# Side-chain requirements of a minibinder for a DUF2188 protein

The binding site on this bacterial DUF2188 domain-containing protein poses a mixed chemical problem. Its loops and neighboring helix present aromatic rings, exposed backbone and charges of both signs, so a binder must cover nonpolar surface while leaving polar groups with partners or access to water.

Target sequence: MMPESANPVQQPQTIIEIRPYRGGWQCFEGLGVGPYWIGESAKEDAIGYAKARAKFGRGEIRVLNQDGSLESVIDFNQNNR

Starting 72-residue minibinder: QNLAGLSRAERLRLEAEEVLPKVREPHFRAAIRSMIEILLTKGDSDEEALENFRRNLEGFREQAAEEAAAAQ

Backbone model:
Amino acid sequence: MMPESANPVQQPQTIIEIRPYRGGWQCFEGLGVGPYWIGESAKEDAIGYAKARAKFGRGEIRVLNQDGSLESVIDFNQNNR
Amino acid sequence: QNLAGLSRAERLRLEAEEVLPKVREPHFRAAIRSMIEILLTKGDSDEEALENFRRNLEGFREQAAEEAAAAQ
Repeated sequence: MMPESANPVQQPQTIIEIRPYRGGWQCFEGLGVGPYWIGESAKEDAIGYAKARAKFGRGEIRVLNQDGSLESVIDFNQNNR
Repeated sequence: QNLAGLSRAERLRLEAEEVLPKVREPHFRAAIRSMIEILLTKGDSDEEALENFRRNLEGFREQAAEEAAAAQ
């Protein structure tokens, strides 16, 4: 007996959030408080850090605007052994 | 007690400077460099930020140790 179209739902397993913090940008990870960066490349550095951390599993990197609203979402889906 | 007359921010900065050369991952290095600059320019005026830095340092040390164990 096969569950009809009841395949396991593929859900994001990891949510990483890039948000403004103290004049720079902070990366929140699911396991704790992430670091933050300052300077003109802070946002790009935070995003790069998140992408480097997203080498495994599935998830989303949610990039916020300066006012805290959602700017964009970067999906990742890597081999998870 | 201040450690040898150092503020908490100065102590954390010195720890970050000690960890930086042990970490190769470039985004971790950028985070450590940001921490060092923040601690040099802002000091220890915000207890929440200092606590976050202490927690981040634990993670940076773990990264350094993992890289050292996997070296070469």

All structures and binding effects here are model predictions, and experiments might show otherwise. Residues belong to the binder unless labeled as the target's. Initially, binder helix 2 lies against target Tyr36, Trp37, Ile38 and the target helix bearing Asp45 and Tyr49. Helix 3 follows the target loop from Val33 to Tyr36. Each candidate is made from, and compared with, the working design, the best obtained up to that point.

## Helix 2 and the adjoining loop

Glu37Gln + Asp46Gln is predicted to weaken binding greatly. Glu37 originally rests against target Ile38, and Asp46 forms a salt bridge with target Arg22. The amides preserve size but remove two negative charges, and the candidate cannot be placed reliably on the target. Loss of the ion pair is a plausible cause, although the substitutions are not separated.

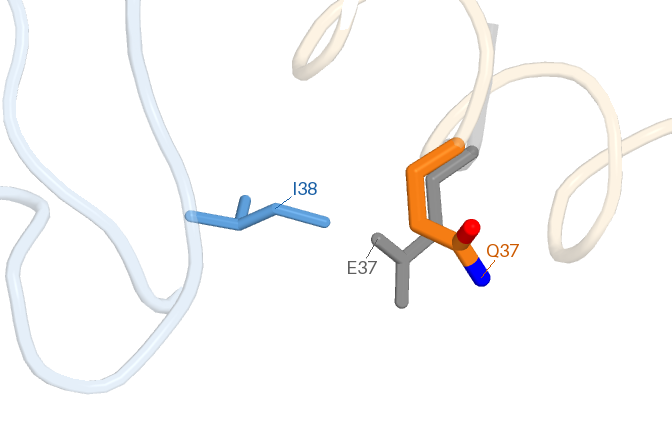
Glu37Gln near target Ile38, overlaid on the earlier pose, with the old side chain in gray, the new one in orange and the target in blue. The close-ups each come from a single predicted structure, whose polar contacts are dashed; the text counts only contacts that most of the models share.

With His27Met, predicted affinity decreases. His27 lies against target Gly48 and Tyr49 and makes a backbone hydrogen bond to target Trp37. The methionine candidate has no well-defined binding mode, perhaps because a flexible chain fits this surface less well than a flat ring.

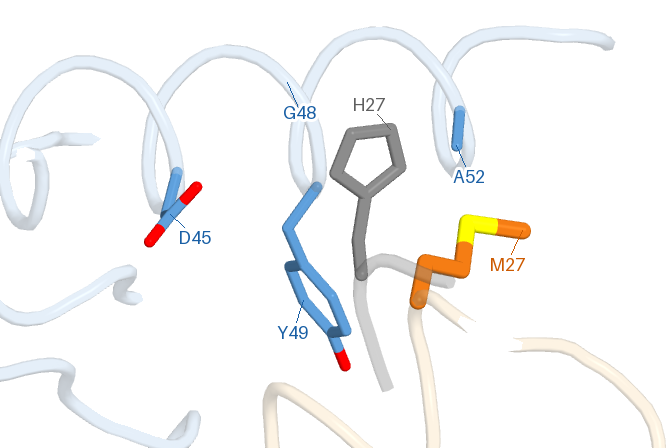
His27Met, overlaid on the earlier pose, with target Asp45, Gly48, Tyr49 and Ala52.

Lys42Gln + Asp46Ser is predicted to bind worse. Position 42 exchanges a hydrogen bond to the backbone of target Arg22 for one to target Tyr21, while Ser46 offers nothing in place of the salt bridge. The binder shifts, gaining contacts along the target helix but losing those of Ser34 and Glu37. Either substitution could be responsible, and the starting sequence remains the working design.

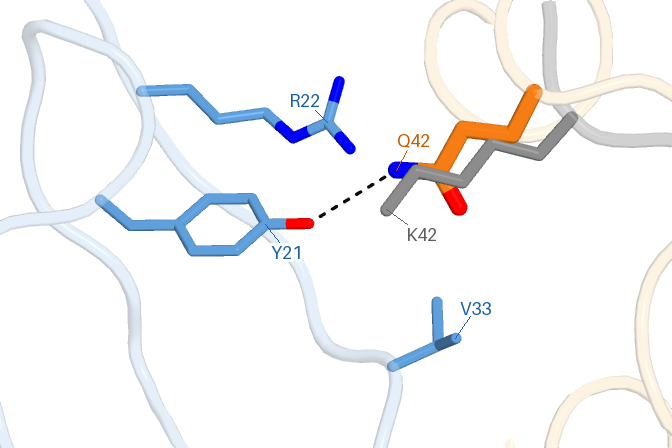
Lys42Gln with target Tyr21, Arg22 and Val33, the old binder overlaid on the new pose.

## Helix 1

Arg8Glu is predicted to strengthen binding and enters the working design. Neither residue makes a lasting contact with the target, so contacts do not explain the gain. The charge reversal may act through longer-range electrostatics or the binder's own fold.

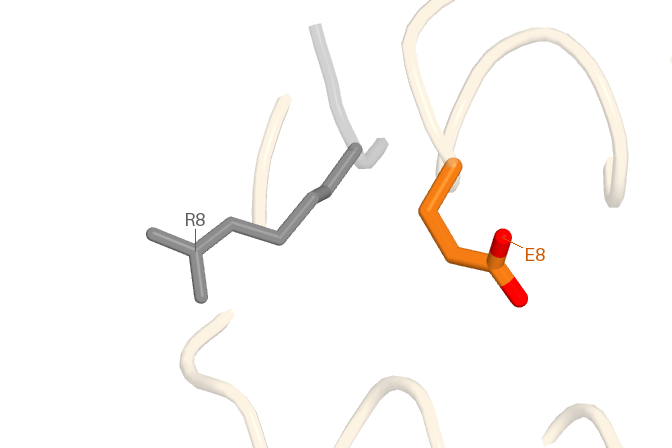
Arg8Glu, with no target residue close enough to be drawn.

## Helices 2 and 3 along the aromatic surface

Gly59Ala is predicted to be deleterious. Glycine has no stable contact at this helix 3 position, and the added methyl group only grazes target Tyr49 and Arg53. Elsewhere, Ala30 replaces His27 in the backbone hydrogen bond to target Trp37, Ser34 switches backbone partners, and Asn56 loses its bond to target Val33. The rearrangement may outweigh alanine's usual benefit to a helix.

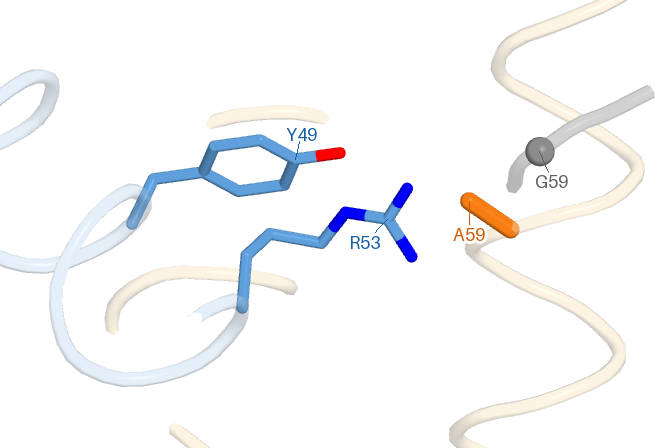
Gly59Ala beside target Tyr49 and Arg53.

The Phe53Ile candidate is expected to be a weaker binder. Phe53, also on helix 3, sits against target Tyr36, a contact that isoleucine does not maintain. Phe60 also leaves target Pro35. A shorter, β-branched side chain probably cannot reproduce the packing between the two rings.

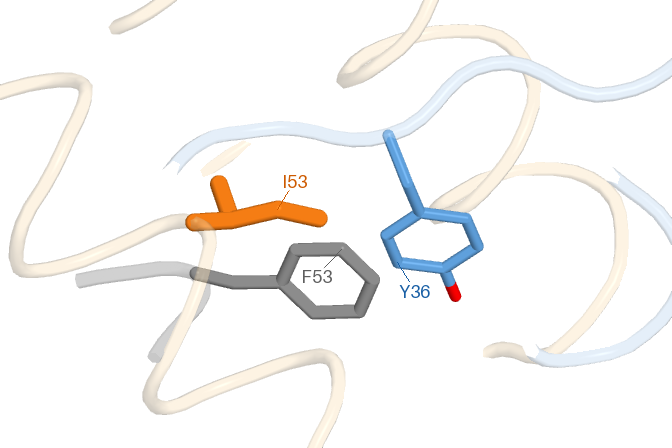
Phe53Ile beside target Tyr36.

Phe53Met lowers predicted affinity. Despite its greater reach than isoleucine, methionine also fails to hold target Tyr36, and binder Ile38 separates from target Ile38. Hydrophobicity alone appears insufficient at position 53.

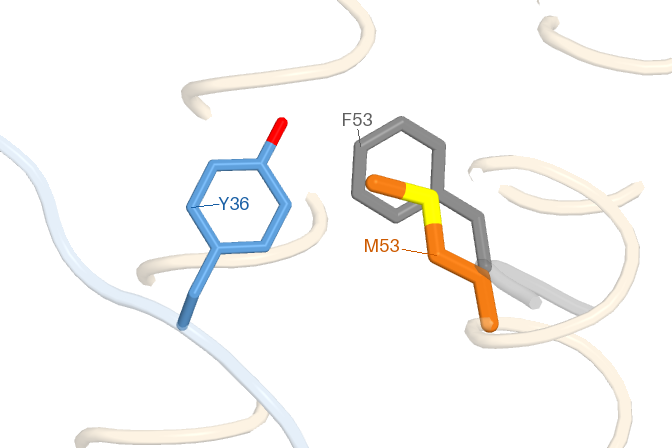
Phe53Met beside target Tyr36.

Ala30Leu + Gly59Ala is predicted to bind better, and both substitutions are carried forward. On helix 2, position 30 trades packing against target Asp45 for a backbone hydrogen bond to target Trp37, while Ala59 again only skims the target. Phe28 gains contact with target Ala52, and Ala31 with target Tyr49. Because Gly59Ala alone is unfavorable, the gain appears to depend on Leu30, by itself or together with Ala59. The backbone bond also forms with Gly59Ala alone, so leucine's bulk may matter more, perhaps by reseating helix 2.

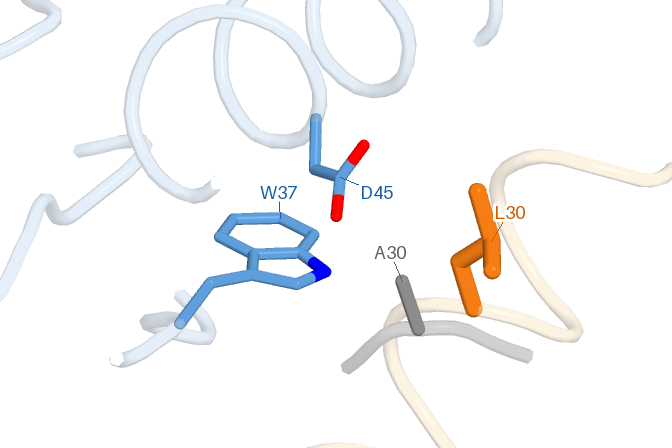
Ala30Leu with target Trp37 and Asp45.

## Helix 3 and the preceding loop

Gln63Tyr is predicted to be strongly deleterious. Gln63, late in helix 3, makes only glancing contact with target Lys55, yet its replacement leaves the binding mode unresolved. That small contact hardly explains the loss, although a rigid ring may be difficult to accommodate here.

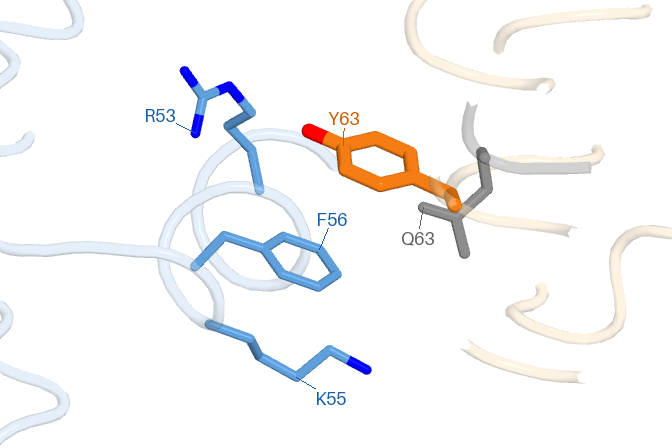
Gln63Tyr near target Arg53, Lys55 and Phe56.

For Ala49Tyr, predicted affinity decreases sharply. Alanine only just reaches target Arg22, whereas the new ring packs against target Tyr36. Phe53 loses its own contact with that residue, Leu30 loses its backbone bond, and Lys42 comes close to the like-charged target Arg22. The added ring seems to displace an existing interaction and introduce repulsion.

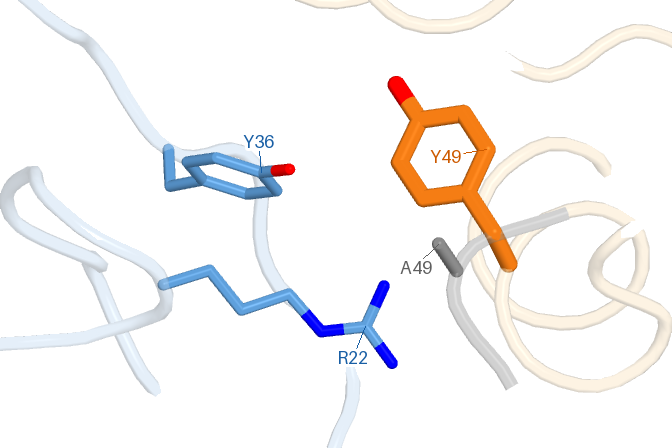
Ala49Tyr with target Arg22 and Tyr36.

Asn52Ala is predicted to bind much worse. Asn52 hydrogen-bonds to the backbone of target Gly34, whereas alanine merely brushes target Val33. The Leu30 backbone bond and a salt bridge from Glu48 to target Arg22 also disappear. The amide likely helps to anchor helix 3 on the target loop.

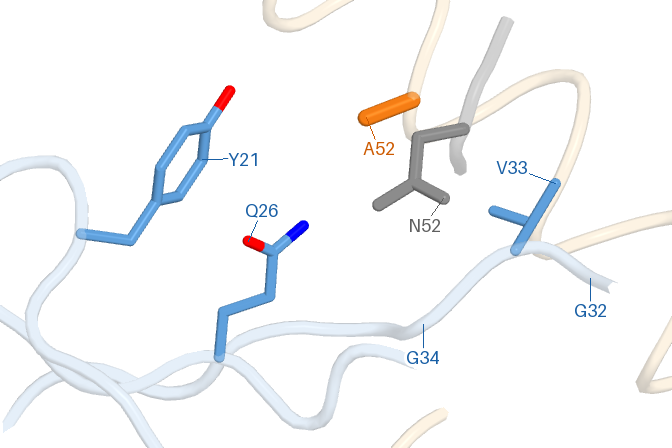
Asn52Ala among target Tyr21, Gln26, Val33 and Gly34.

Asp46Tyr is expected to give a far weaker binder. It replaces the loop carboxylate that pairs with target Arg22 with a bulky neutral ring, and no dependable bound arrangement emerges. This single substitution supports a role for the salt bridge, though lost charge and added bulk cannot be distinguished.

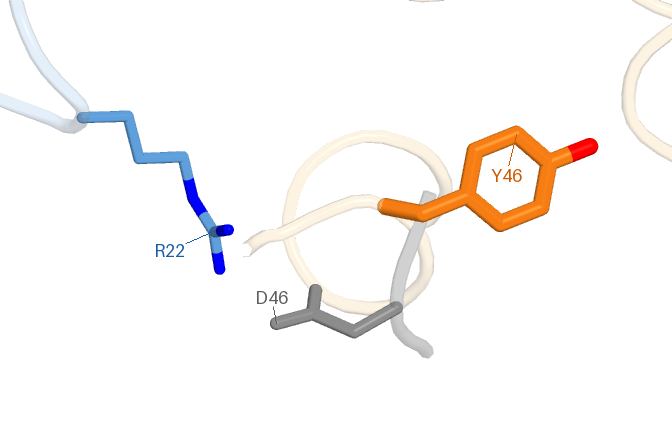
Asp46Tyr, overlaid on the earlier pose, beside target Arg22.

## Around target Tyr36 and Trp37

Phe53Leu is predicted to weaken binding severely. The ring that meets target Tyr36 is removed, and the binder's placement becomes uncertain. Together with isoleucine and methionine, leucine suggests that this contact depends on phenylalanine's flat, aromatic shape.

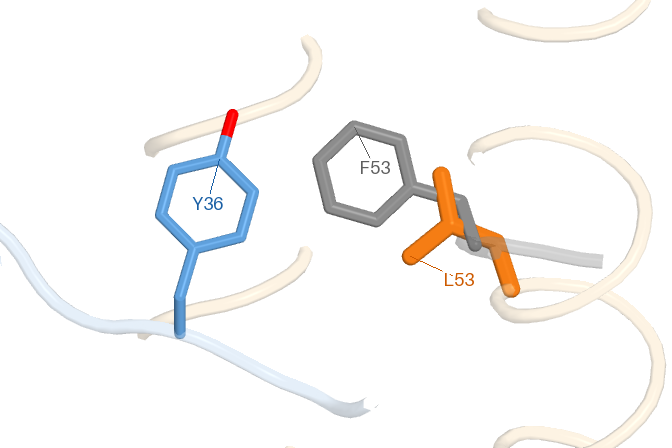
Phe53Leu beside target Tyr36.

Leu30Asp + Ser34Ala causes a large decrease in predicted affinity. In the working design, both positions contact target Trp37, and Ser34 hydrogen-bonds to the backbone of target Tyr36. Neither replacement keeps a stable contact, and the binder moves. Removing the hydroxyl and placing a carboxylate near target Asp45 could each contribute.

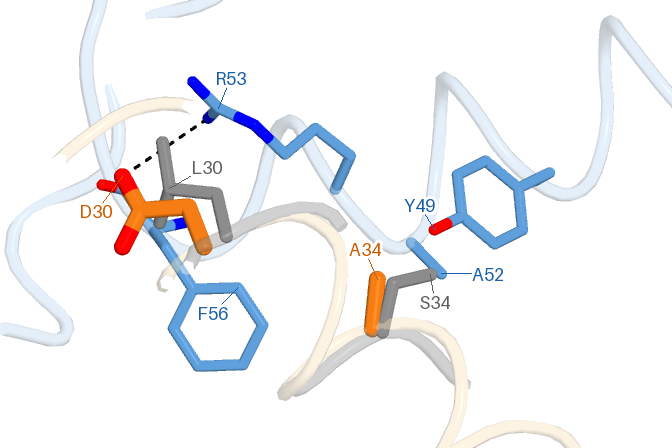
Leu30Asp + Ser34Ala with target Tyr49, Ala52, Arg53 and Phe56, the old binder overlaid on the new pose.

## The target loops and helix

Asn52Gln is predicted to be beneficial and is retained. Longer by one methylene, glutamine hydrogen-bonds to target Tyr21 and lies against target Gly34, whose backbone now bonds to Asn56. Arg55 gains contact with target Gly32, and Glu25 with target Ala52, although the Glu48 salt bridge is lost. The extra reach appears to extend the polar network while preserving amide chemistry.

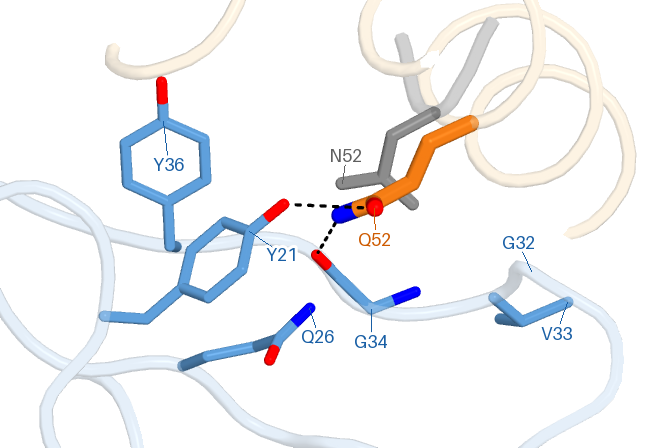
Asn52Gln among target Tyr21, Gln26, Gly32, Val33, Gly34 and Tyr36.

The Glu25Met + Phe53Trp candidate is predicted to bind far worse. Beforehand, loop residue Glu25 touches target Ala52 and Phe53 meets target Tyr36; afterward, the complex is too uncertain for contacts to be assigned. Tryptophan may be too large for position 53, but its effect cannot be separated from that of Met25.

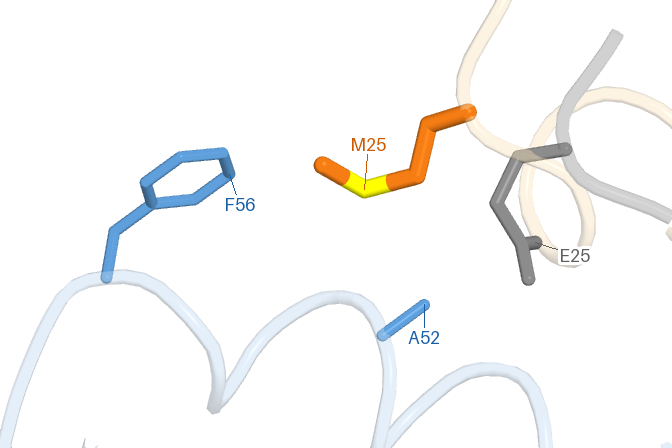
Glu25Met near target Ala52 and Phe56.

With Leu30Ile, predicted affinity increases, and this candidate becomes the working design. Position 30 gives up its backbone bond to target Trp37 and packs against target Asp45, while Glu66 loses contact with target Phe56. Since the two side chains are isomers, the gain probably reflects shape, with branching nearer the backbone fitting this surface better.

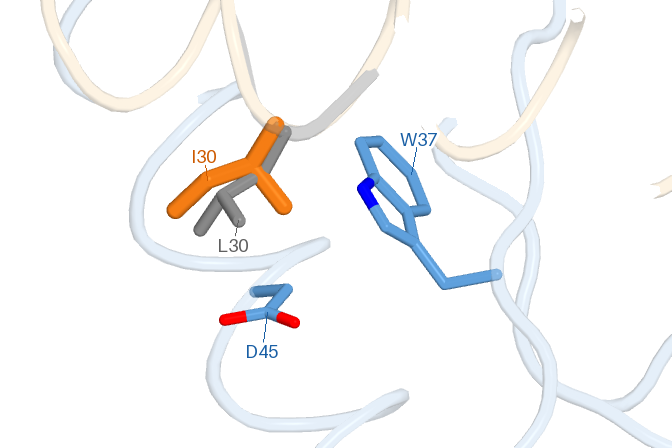
Leu30Ile with target Trp37 and Asp45.

Ile30Asn is predicted to be highly deleterious. Asparagine still contacts target Asp45 and adds a hydrogen bond to target Trp37, but Glu25, Gln52 and Arg55 each lose a packing contact. The new bond may not repay those losses or the cost of stripping water from an amide.

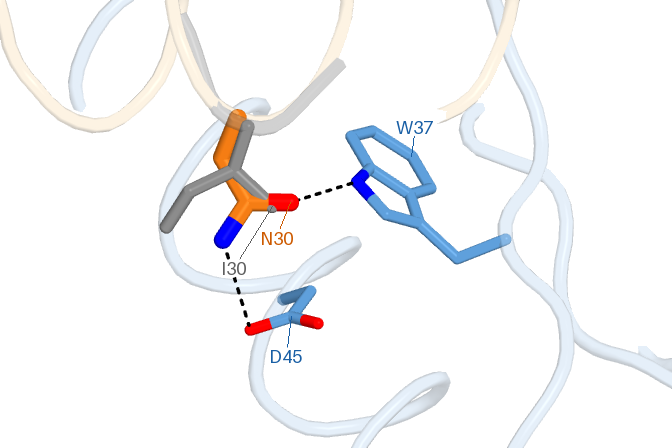
Ile30Asn with target Trp37 and Asp45.

Gln52Asp is expected to yield a much weaker binder. In the working design, Gln52 hydrogen-bonds to target Tyr21 and Gln26 and rests on target Gly34. Aspartate keeps only the bond to target Tyr21 and lies against target Val33, while Arg55 and Asn56 lose packing along that loop. Being shorter, charged and unable to donate a side-chain hydrogen bond, it probably cannot sustain the same network.

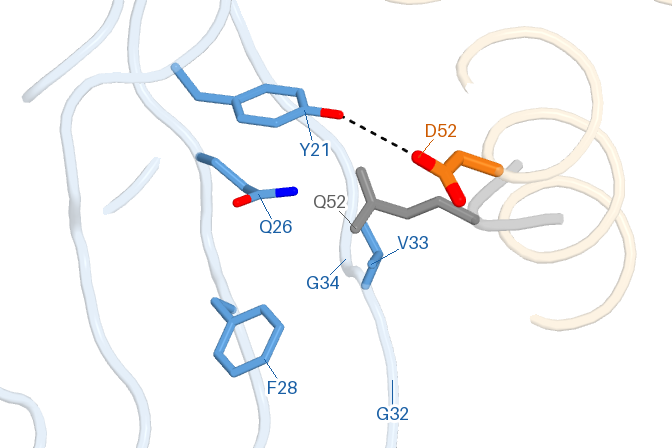
Gln52Asp among target Tyr21, Gln26, Phe28, Val33 and Gly34.

## The complete interface

The best design carries Arg8Glu + Ala30Ile + Asn52Gln + Gly59Ala and is predicted to bind far better than the starting sequence.

Final sequence: QNLAGLSEAERLRLEAEEVLPKVREPHFRIAIRSMIEILLTKGDSDEEALEQFRRNLEAFREQAAEEAAAAQ

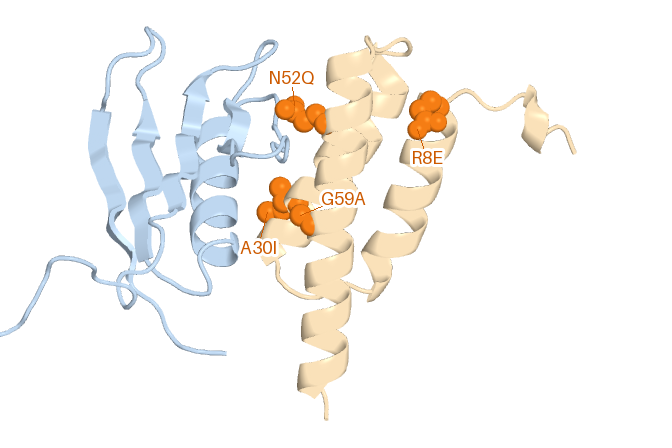
The final complex, with the target in pale blue, the binder in pale orange and side chains that differ from the start as orange spheres.

The predictions favor a nonpolar and aromatic center. Phe53 meets target Tyr36; His27, Phe28, Ala31 and Phe60 surround target Tyr49; and Ile30 lies against target Asp45. Position 53 prefers phenylalanine among the residues tried, and position 30 prefers a branched hydrophobe, especially isoleucine.

Around this center, they favor polar groups of suitable reach: a long neutral amide at position 52 for target Tyr21 and Gln26, and aspartate at position 46 for target Arg22. Ser34, Arg55 and Asn56 bond to target backbone, while Glu62 and Glu66 pair with target Arg53 and Lys55, respectively, although none of these is tested alone. Away from the interface, glutamate is favored over arginine at position 8.

The predictions argue against nonaromatic replacements at position 53, methionine at 27, small polar residues at 30, alanine or aspartate at 52, and tyrosine at 46, 49 or 63. They also caution against adding a ring contact or hydrogen bond at the expense of packing already in place.